The target is an AfsR/SARP family transcriptional regulator from Mycobacterium ulcerans, or possibly one domain of it. The site is a mostly helical patch where leucines lie among charged and polar side chains, and the binder is a nanobody.

Target sequence: GRPYSAINELEELATEHPYHEPLWVPLITAYYVAERQLDALNACRQLTRSLAEDLGIAPGPTIRALQEQILRQEPPNVTEAAQLHAHRTIAALQKL

Starting nanobody: EVQLVESGGGLVQAGGSLRLSCVASGIDISDDALAWYRQPPGNERDWVATIDDDLTIYADSVKGRFTVSRDNAKNTLYLQMNSLEPEDTATYYCWDYDNQIWGQGTLVTVSS

Numbering runs sequentially along each chain, with no antibody scheme. All structures and binding effects here come from computation, and none has been measured.

At the start, the binder's CDR2 residues T50, D52 and I57 and its CDR3 residue Y97 gather around target L71. Binder D52 and D98 form salt bridges with target R45, while framework residues W47 and Y37 meet target R72 and Q73, respectively.

What does L55Y do in the binder's CDR2?

Prediction: The variant binds worse in silico. L55 only grazes target E68 and L71, and the tyrosine variant has no reliable pose, so contacts cannot explain the loss. The starting design remains the parent, the best design so far and the base for the next edit.

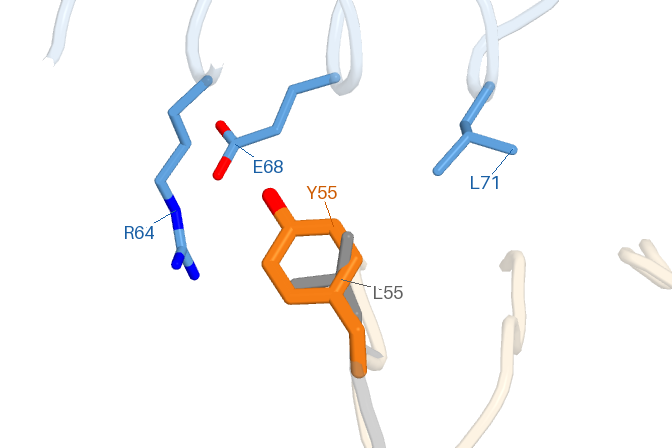
L55Y laid onto the parent's pose near target R64, E68 and L71, with the old side chain gray, the new one orange and target residues blue. Each close-up shows one of several predicted models, with close polar atoms joined by dashes; the text follows the consensus of the predictions, so the two can differ.

What if CDR3 trades an acid for an aromatic ring with D98F?

Prediction: The modelled interface improves. Position 98 gives up its salt bridge to target R45 and instead lies against L41, N42 and R45. Binder D31 and D53 pick up salt bridges to target R49, and D31's backbone bonds to target R45, though binder T50 loses a hydrogen bond and Y37 some packing. Covering the leucine and the arginine's hydrocarbon stem plausibly outweighs the losses. D98F is carried forward.

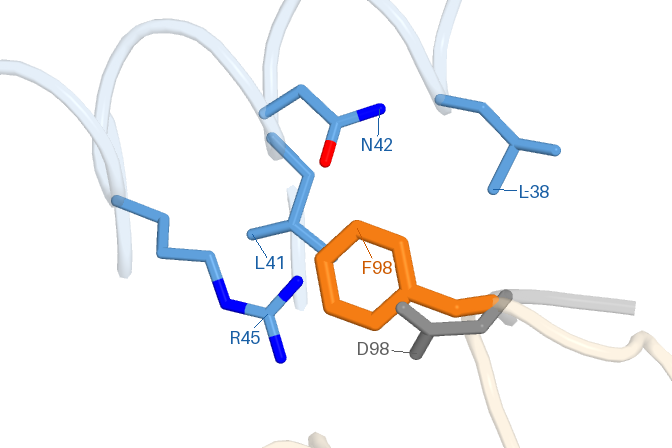
D98F beside target L38, L41, N42 and R45.

How do D31Y, A33I, L55R and Y97F, spread over all three CDRs, fare together?

Prediction: Predicted binding is greatly reduced, and the parent stays. The edits remove the charge that pairs binder D31 with target R49 and the hydroxyl of Y97, a residue that bonds to target L71's backbone. They also enlarge A33 and replace the leucine resting on target Q67. With no dependable pose, no single edit can be blamed.

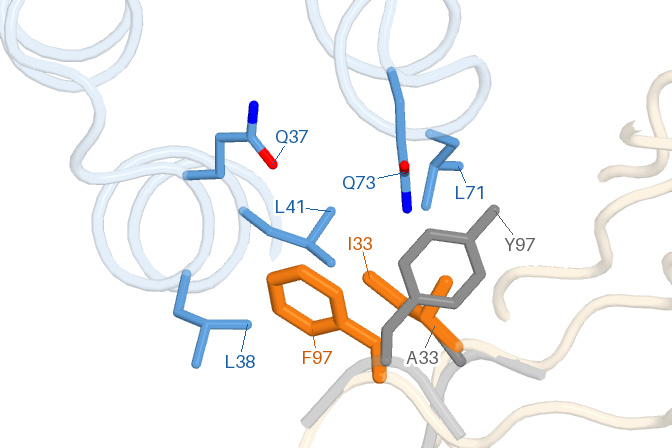
Y97F and A33I laid onto the parent's pose, with target Q37, L38, L41, L71 and Q73.

What happens with Y97M in CDR3?

Prediction: This design is predicted to bind worse and is set aside. Y97 rests against target L41 and L71 and hydrogen bonds to the L71 backbone. Flexible methionine offers neither a ring nor a hydroxyl, which may explain the loss, although its placement is uncertain.

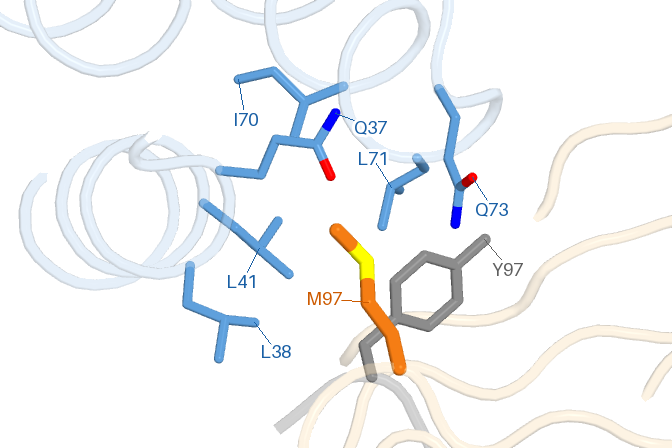
Y97M with target Q37, L38, L41, I70, L71 and Q73.

How does CDR2 respond to D52L?

Prediction: Predicted binding is essentially unchanged, so the parent keeps D52. Leucine retains the contact with target L71 and replaces a hydrogen bond to Q67 with packing. Nearby, binder D53 and D54 lose salt bridges to target R49 and R64, and binder L55 leaves target Q67. The gains and losses may simply cancel.

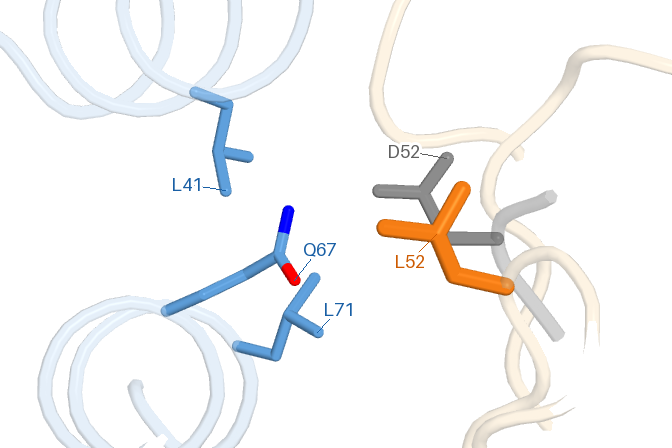
D52L beside target L41, Q67 and L71.

What is the effect of Y97F alone, which removes just a hydroxyl?

Prediction: Predicted affinity decreases, and the tyrosine stays. Phenylalanine touches a broader patch, target L38, L41, I70, L71 and Q73, but the hydrogen bond to the L71 backbone disappears. So do the links from binder D54 to target R64 and from binder Y58 to target R72. In this pose, extra packing seems a poor exchange for those polar contacts.

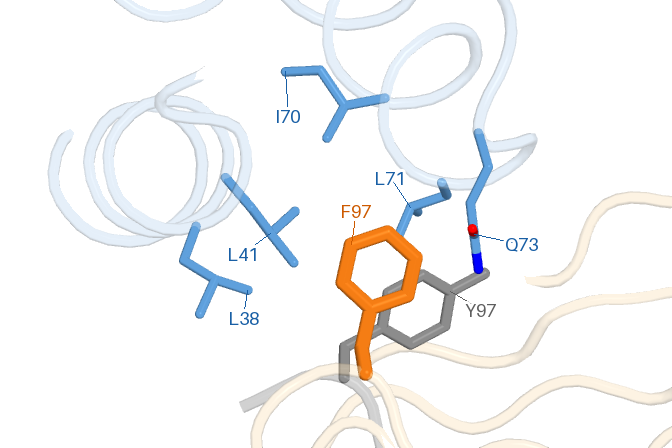
Y97F among target L38, L41, I70, L71 and Q73.

What comes of putting a positive charge in CDR2 with L55K?

Prediction: It underperforms the parent in silico and is dropped. Lysine exchanges leucine's contact with target Q67 for packing and a salt bridge with E68. Binder D53 also gains a bridge to target R45, while binder D54 loses its bridge to target R64. Surface charge pairs compete with water, so the new ones may not repay what is lost.

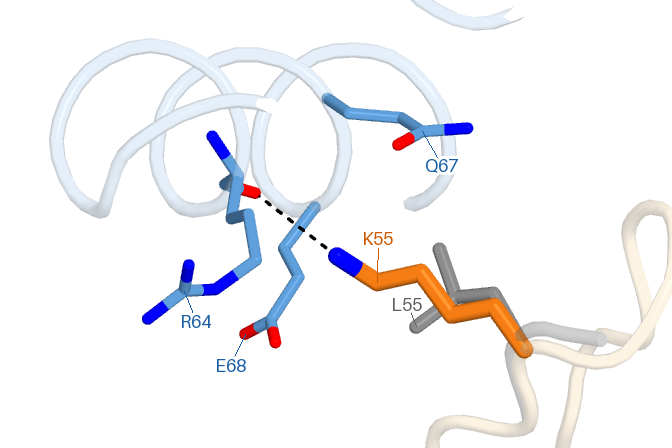
L55K with the parent laid onto the new pose, near target R64, Q67 and E68.

And what about D52W in the same loop?

Prediction: Predicted affinity increases. Aspartate hydrogen bonds to target Q67 and touches L71, whereas tryptophan spans target L41, C44, R45, Q67 and L71, although binder L55 loses its Q67 contact. Since leucine at 52 makes little difference, the benefit probably comes from the broad ring reaching both helical stretches, beyond hydrophobicity alone. D52W joins D98F in the parent.

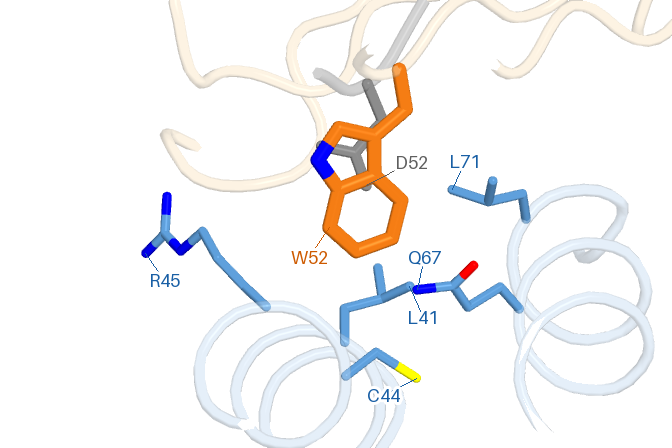
D52W with target L41, C44, R45, Q67 and L71.

What does A33I do in CDR1?

Prediction: The modelled interface deteriorates sharply, and alanine is retained. A33 only brushes target L71, and the variant cannot be placed with confidence. A branched side chain may need more room than this position offers.

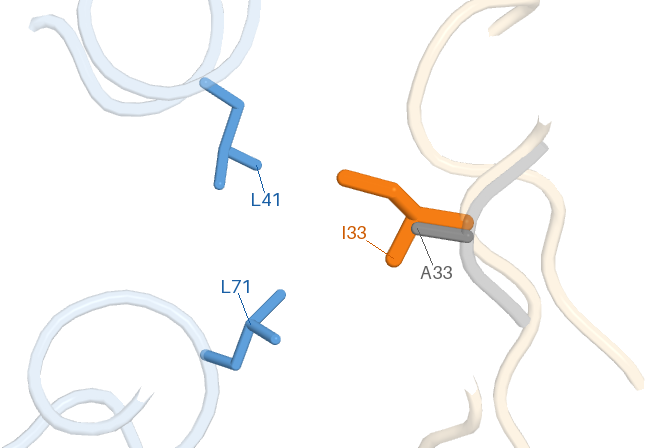
A33I near target L41 and L71.

How does Y97L fare in CDR3?

Prediction: It is predicted to bind far worse, leaving the parent as it is. Leucine still touches target L41 but loses both the packing and the backbone hydrogen bond at L71. Binder W52 also slips off target C44. New contacts from binder L55 to target L71 and from binder F98 to target L38 apparently cannot compensate.

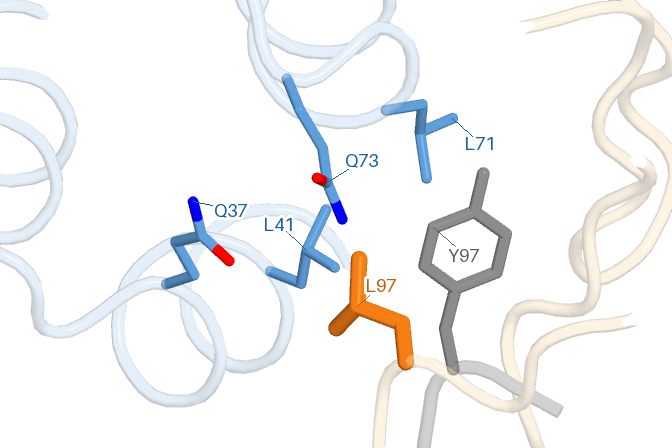
Y97L with target Q37, L41, L71 and Q73.

What happens when W52G, D54G and L55G in CDR2 are combined with F98T in CDR3?

Prediction: Predicted affinity falls steeply, and the set is discarded. The edits remove the two rings covering target L41 and R45, along with the acid that pairs with target R64. Glycines may also loosen the loop. No reliable pose emerges, and these possible causes cannot be separated.

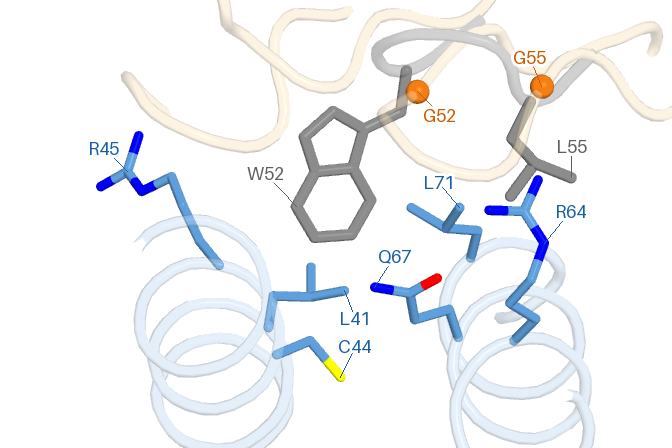
W52G and L55G laid onto the parent's pose, with target L41, C44, R45, R64, Q67 and L71.

What does shortening a CDR2 side chain by one carbon, I57V, do?

Prediction: Predicted binding is reduced, so the parent is unchanged. Isoleucine touches target E68 and L71, while valine keeps only E68. With the binder seated this way, valine appears too short to reach the leucine.

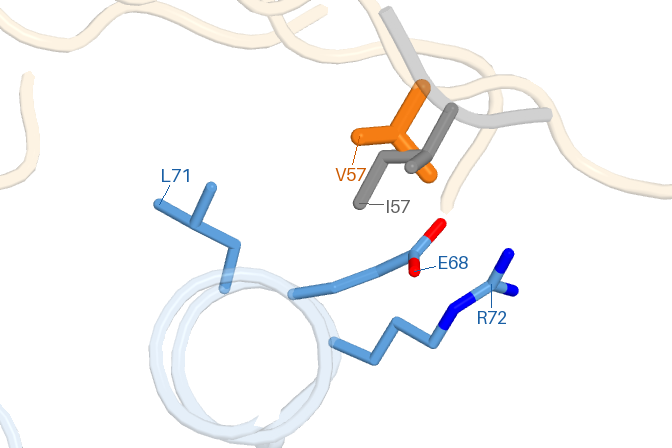
I57V beside target E68, L71 and R72.

How about the longer, polar side chain of I57Q?

Prediction: This variant also underperforms in silico and is not kept. Glutamine lies against target E68 and hydrogen bonds to its backbone, but it too loses L71. The two trials suggest that nonpolar contact with target L71 is the useful part of position 57's role.

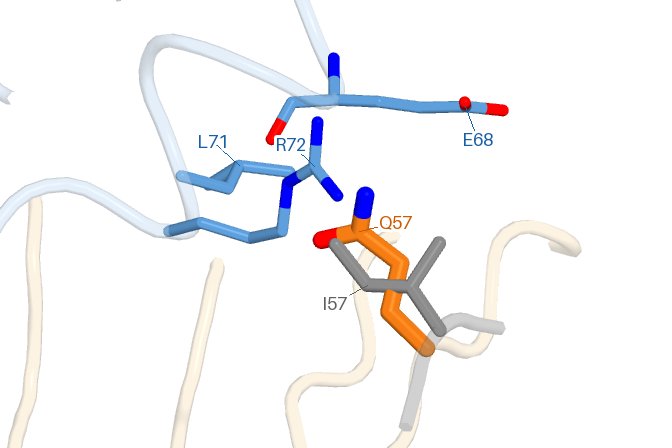
I57Q beside target E68, L71 and R72.

What follows from Y97S, which puts a hydroxyl on a much smaller side chain?

Prediction: The design is predicted to bind much worse, and the parent stands. Its pose is uncertain, but serine is probably too short either to cover target L41 and L71 or to reach the L71 backbone as tyrosine does.

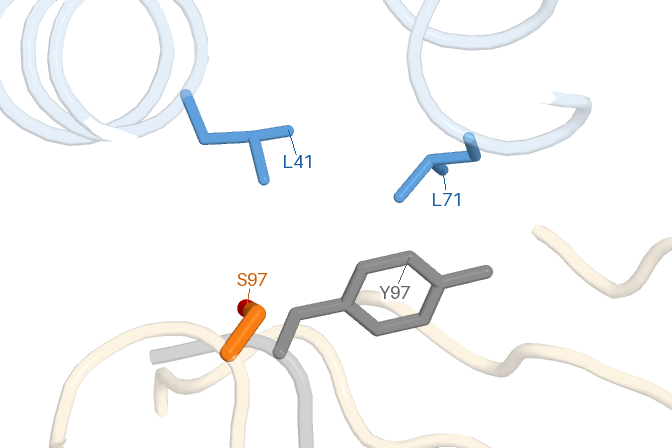
Y97S near target L41 and L71.

How do T50H and Y58N in CDR2 work with Y97E and F98V in CDR3?

Prediction: Modelled binding deteriorates severely, and none is carried forward. In the parent, T50, Y97 and F98 between them cover target L41 and L71, while Y58 skims target R72. Losing rings and placing an acid beside leucines could both be costly, but there is no trustworthy pose to show it.

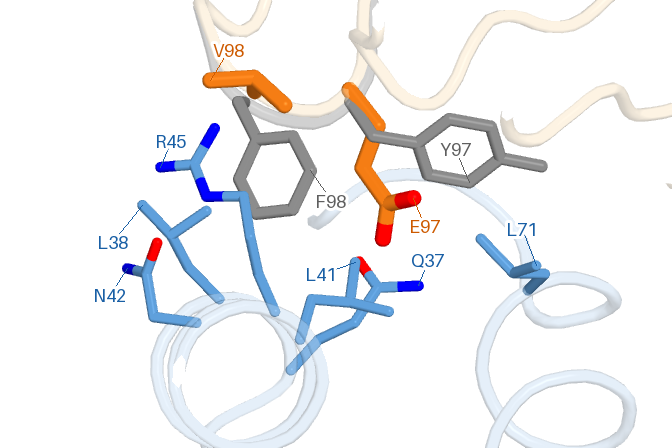
Y97E and F98V laid onto the parent's pose, with target Q37, L38, L41, N42, R45 and L71.

What about D32S in CDR1 together with L55Y, I57V and Y97L?

Prediction: The combination outperforms the parent in silico, and all four edits are carried forward. The binder shifts on the target. Y55 now rests on target Q67 and L71, where leucine made only glancing contact. V57 reaches target L71 and R72, and L97 leaves tyrosine's place at target L41 and L71 for Q73. Binder Y37 and W47 also settle against target Q73, and binder T50 regains its hydrogen bond to the target L71 backbone. In exchange, W52 loses target C44, and F98 loses target N42 and R45.

L55Y, I57V and Y97L each reduce predicted binding when tried alone, so the new seating may be what makes them acceptable. Position 32 has no steady target contact before or after, and no trial isolates its role. The credit belongs to the set.

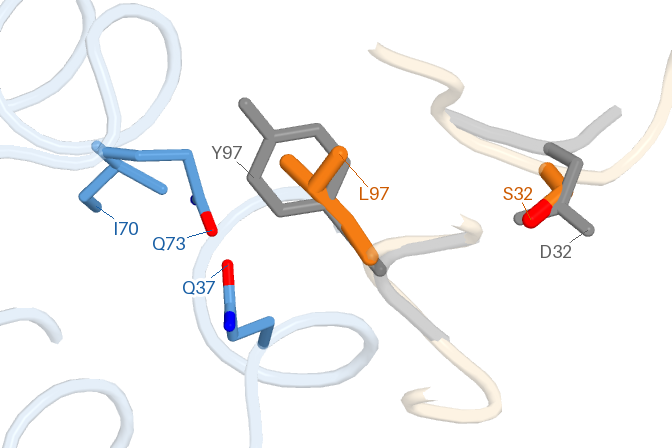
Y97L and D32S with the earlier parent laid onto the new pose, showing target Q37, I70 and Q73.

What results from W52N, Y55L and Y58E in CDR2 plus F98T in CDR3?

Prediction: Predicted binding drops far below that of the parent, which stays. Four aromatic residues go at once. W52 and Y55 cover target Q67 and L71, F98 covers target Q37, L38 and L41, and Y58 bonds through its backbone to target R72. Lost packing is a likely cause, though the variant has no settled pose.

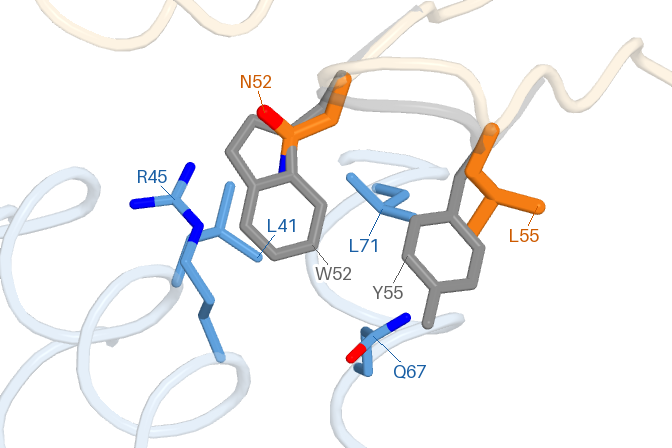
W52N and Y55L laid onto the parent's pose, with target L41, R45, Q67 and L71.

What does N99R do in CDR3?

Prediction: Predicted affinity stays about the same, and the edit is not adopted. Neither side chain makes steady contact with the target, which probably explains the indifference.

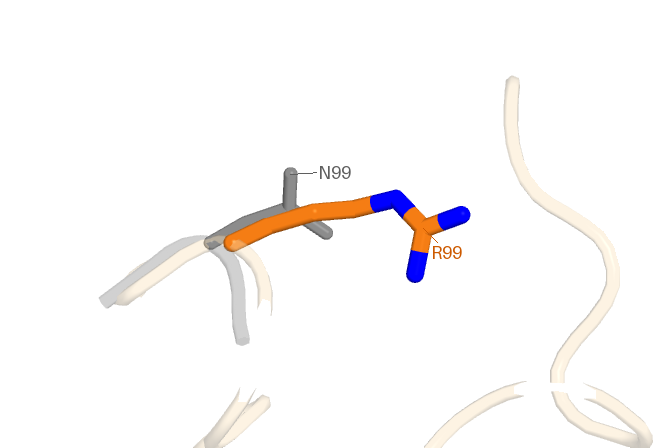
N99R, with no target residue close enough to be drawn.

How does CDR1 respond to A33L?

Prediction: The variant underperforms by a wide margin in silico. Leucine packs against target L41, which alanine hardly reaches, and binder D60 gains a salt bridge to target R72. However, binder Y37, W95 and L97 all lose contacts with target Q73. Taken with A33I, this suggests that bulk at 33 disturbs how the rest of the binder sits, and the parent keeps alanine.

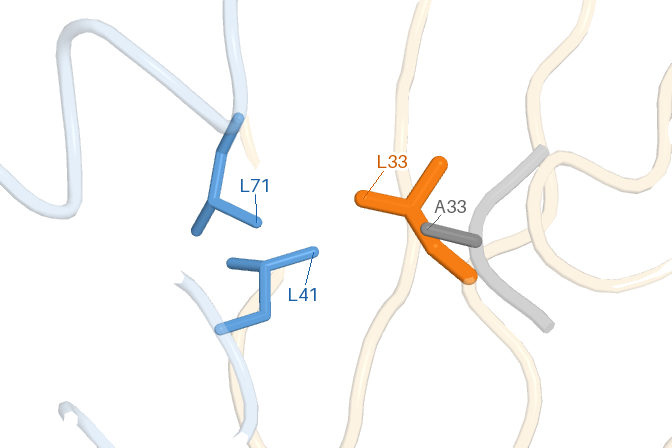
A33L near target L41 and L71.

The best design overall carries D32S, D52W, L55Y, I57V, Y97L and D98F. It is predicted to bind far better than the start, with moderate confidence in the modelled interface.

Final nanobody: EVQLVESGGGLVQAGGSLRLSCVASGIDISDSALAWYRQPPGNERDWVATIWDDYTVYADSVKGRFTVSRDNAKNTLYLQMNSLEPEDTATYYCWDLFNQIWGQGTLVTVSS

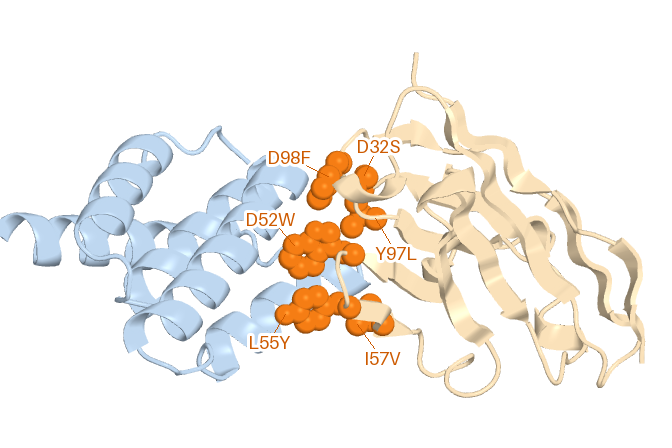
The final complex, with the target pale blue, the binder pale orange and side chains that differ from the start as orange spheres.

Against this target, the predictions favor broad nonpolar cover over L41 and L71. On the binder, that means a large aromatic at 52 spanning both leucines and another ring at 98 against target Q37, L38 and L41. Binder T50, Y55 and a nonpolar residue at 57 surround target L71, while framework Y37 and W47 cover target R72 and Q73 between them. Polar contacts complete the modelled interface: binder D53 pairs with target R45, and binder T50, Y58, W95 and Q100 hydrogen bond to target L71, R72, Q73 and E35, respectively.

The preference at binder position 97 depends on the pose. Tyrosine beats every single replacement tried in the earlier seating, and leucine is favored only alongside S32, Y55 and V57. The predictions argue against adding bulk at 33, stripping the rings from 52 and 98, or trading packing at 55 and 57 for a salt bridge or hydrogen bond.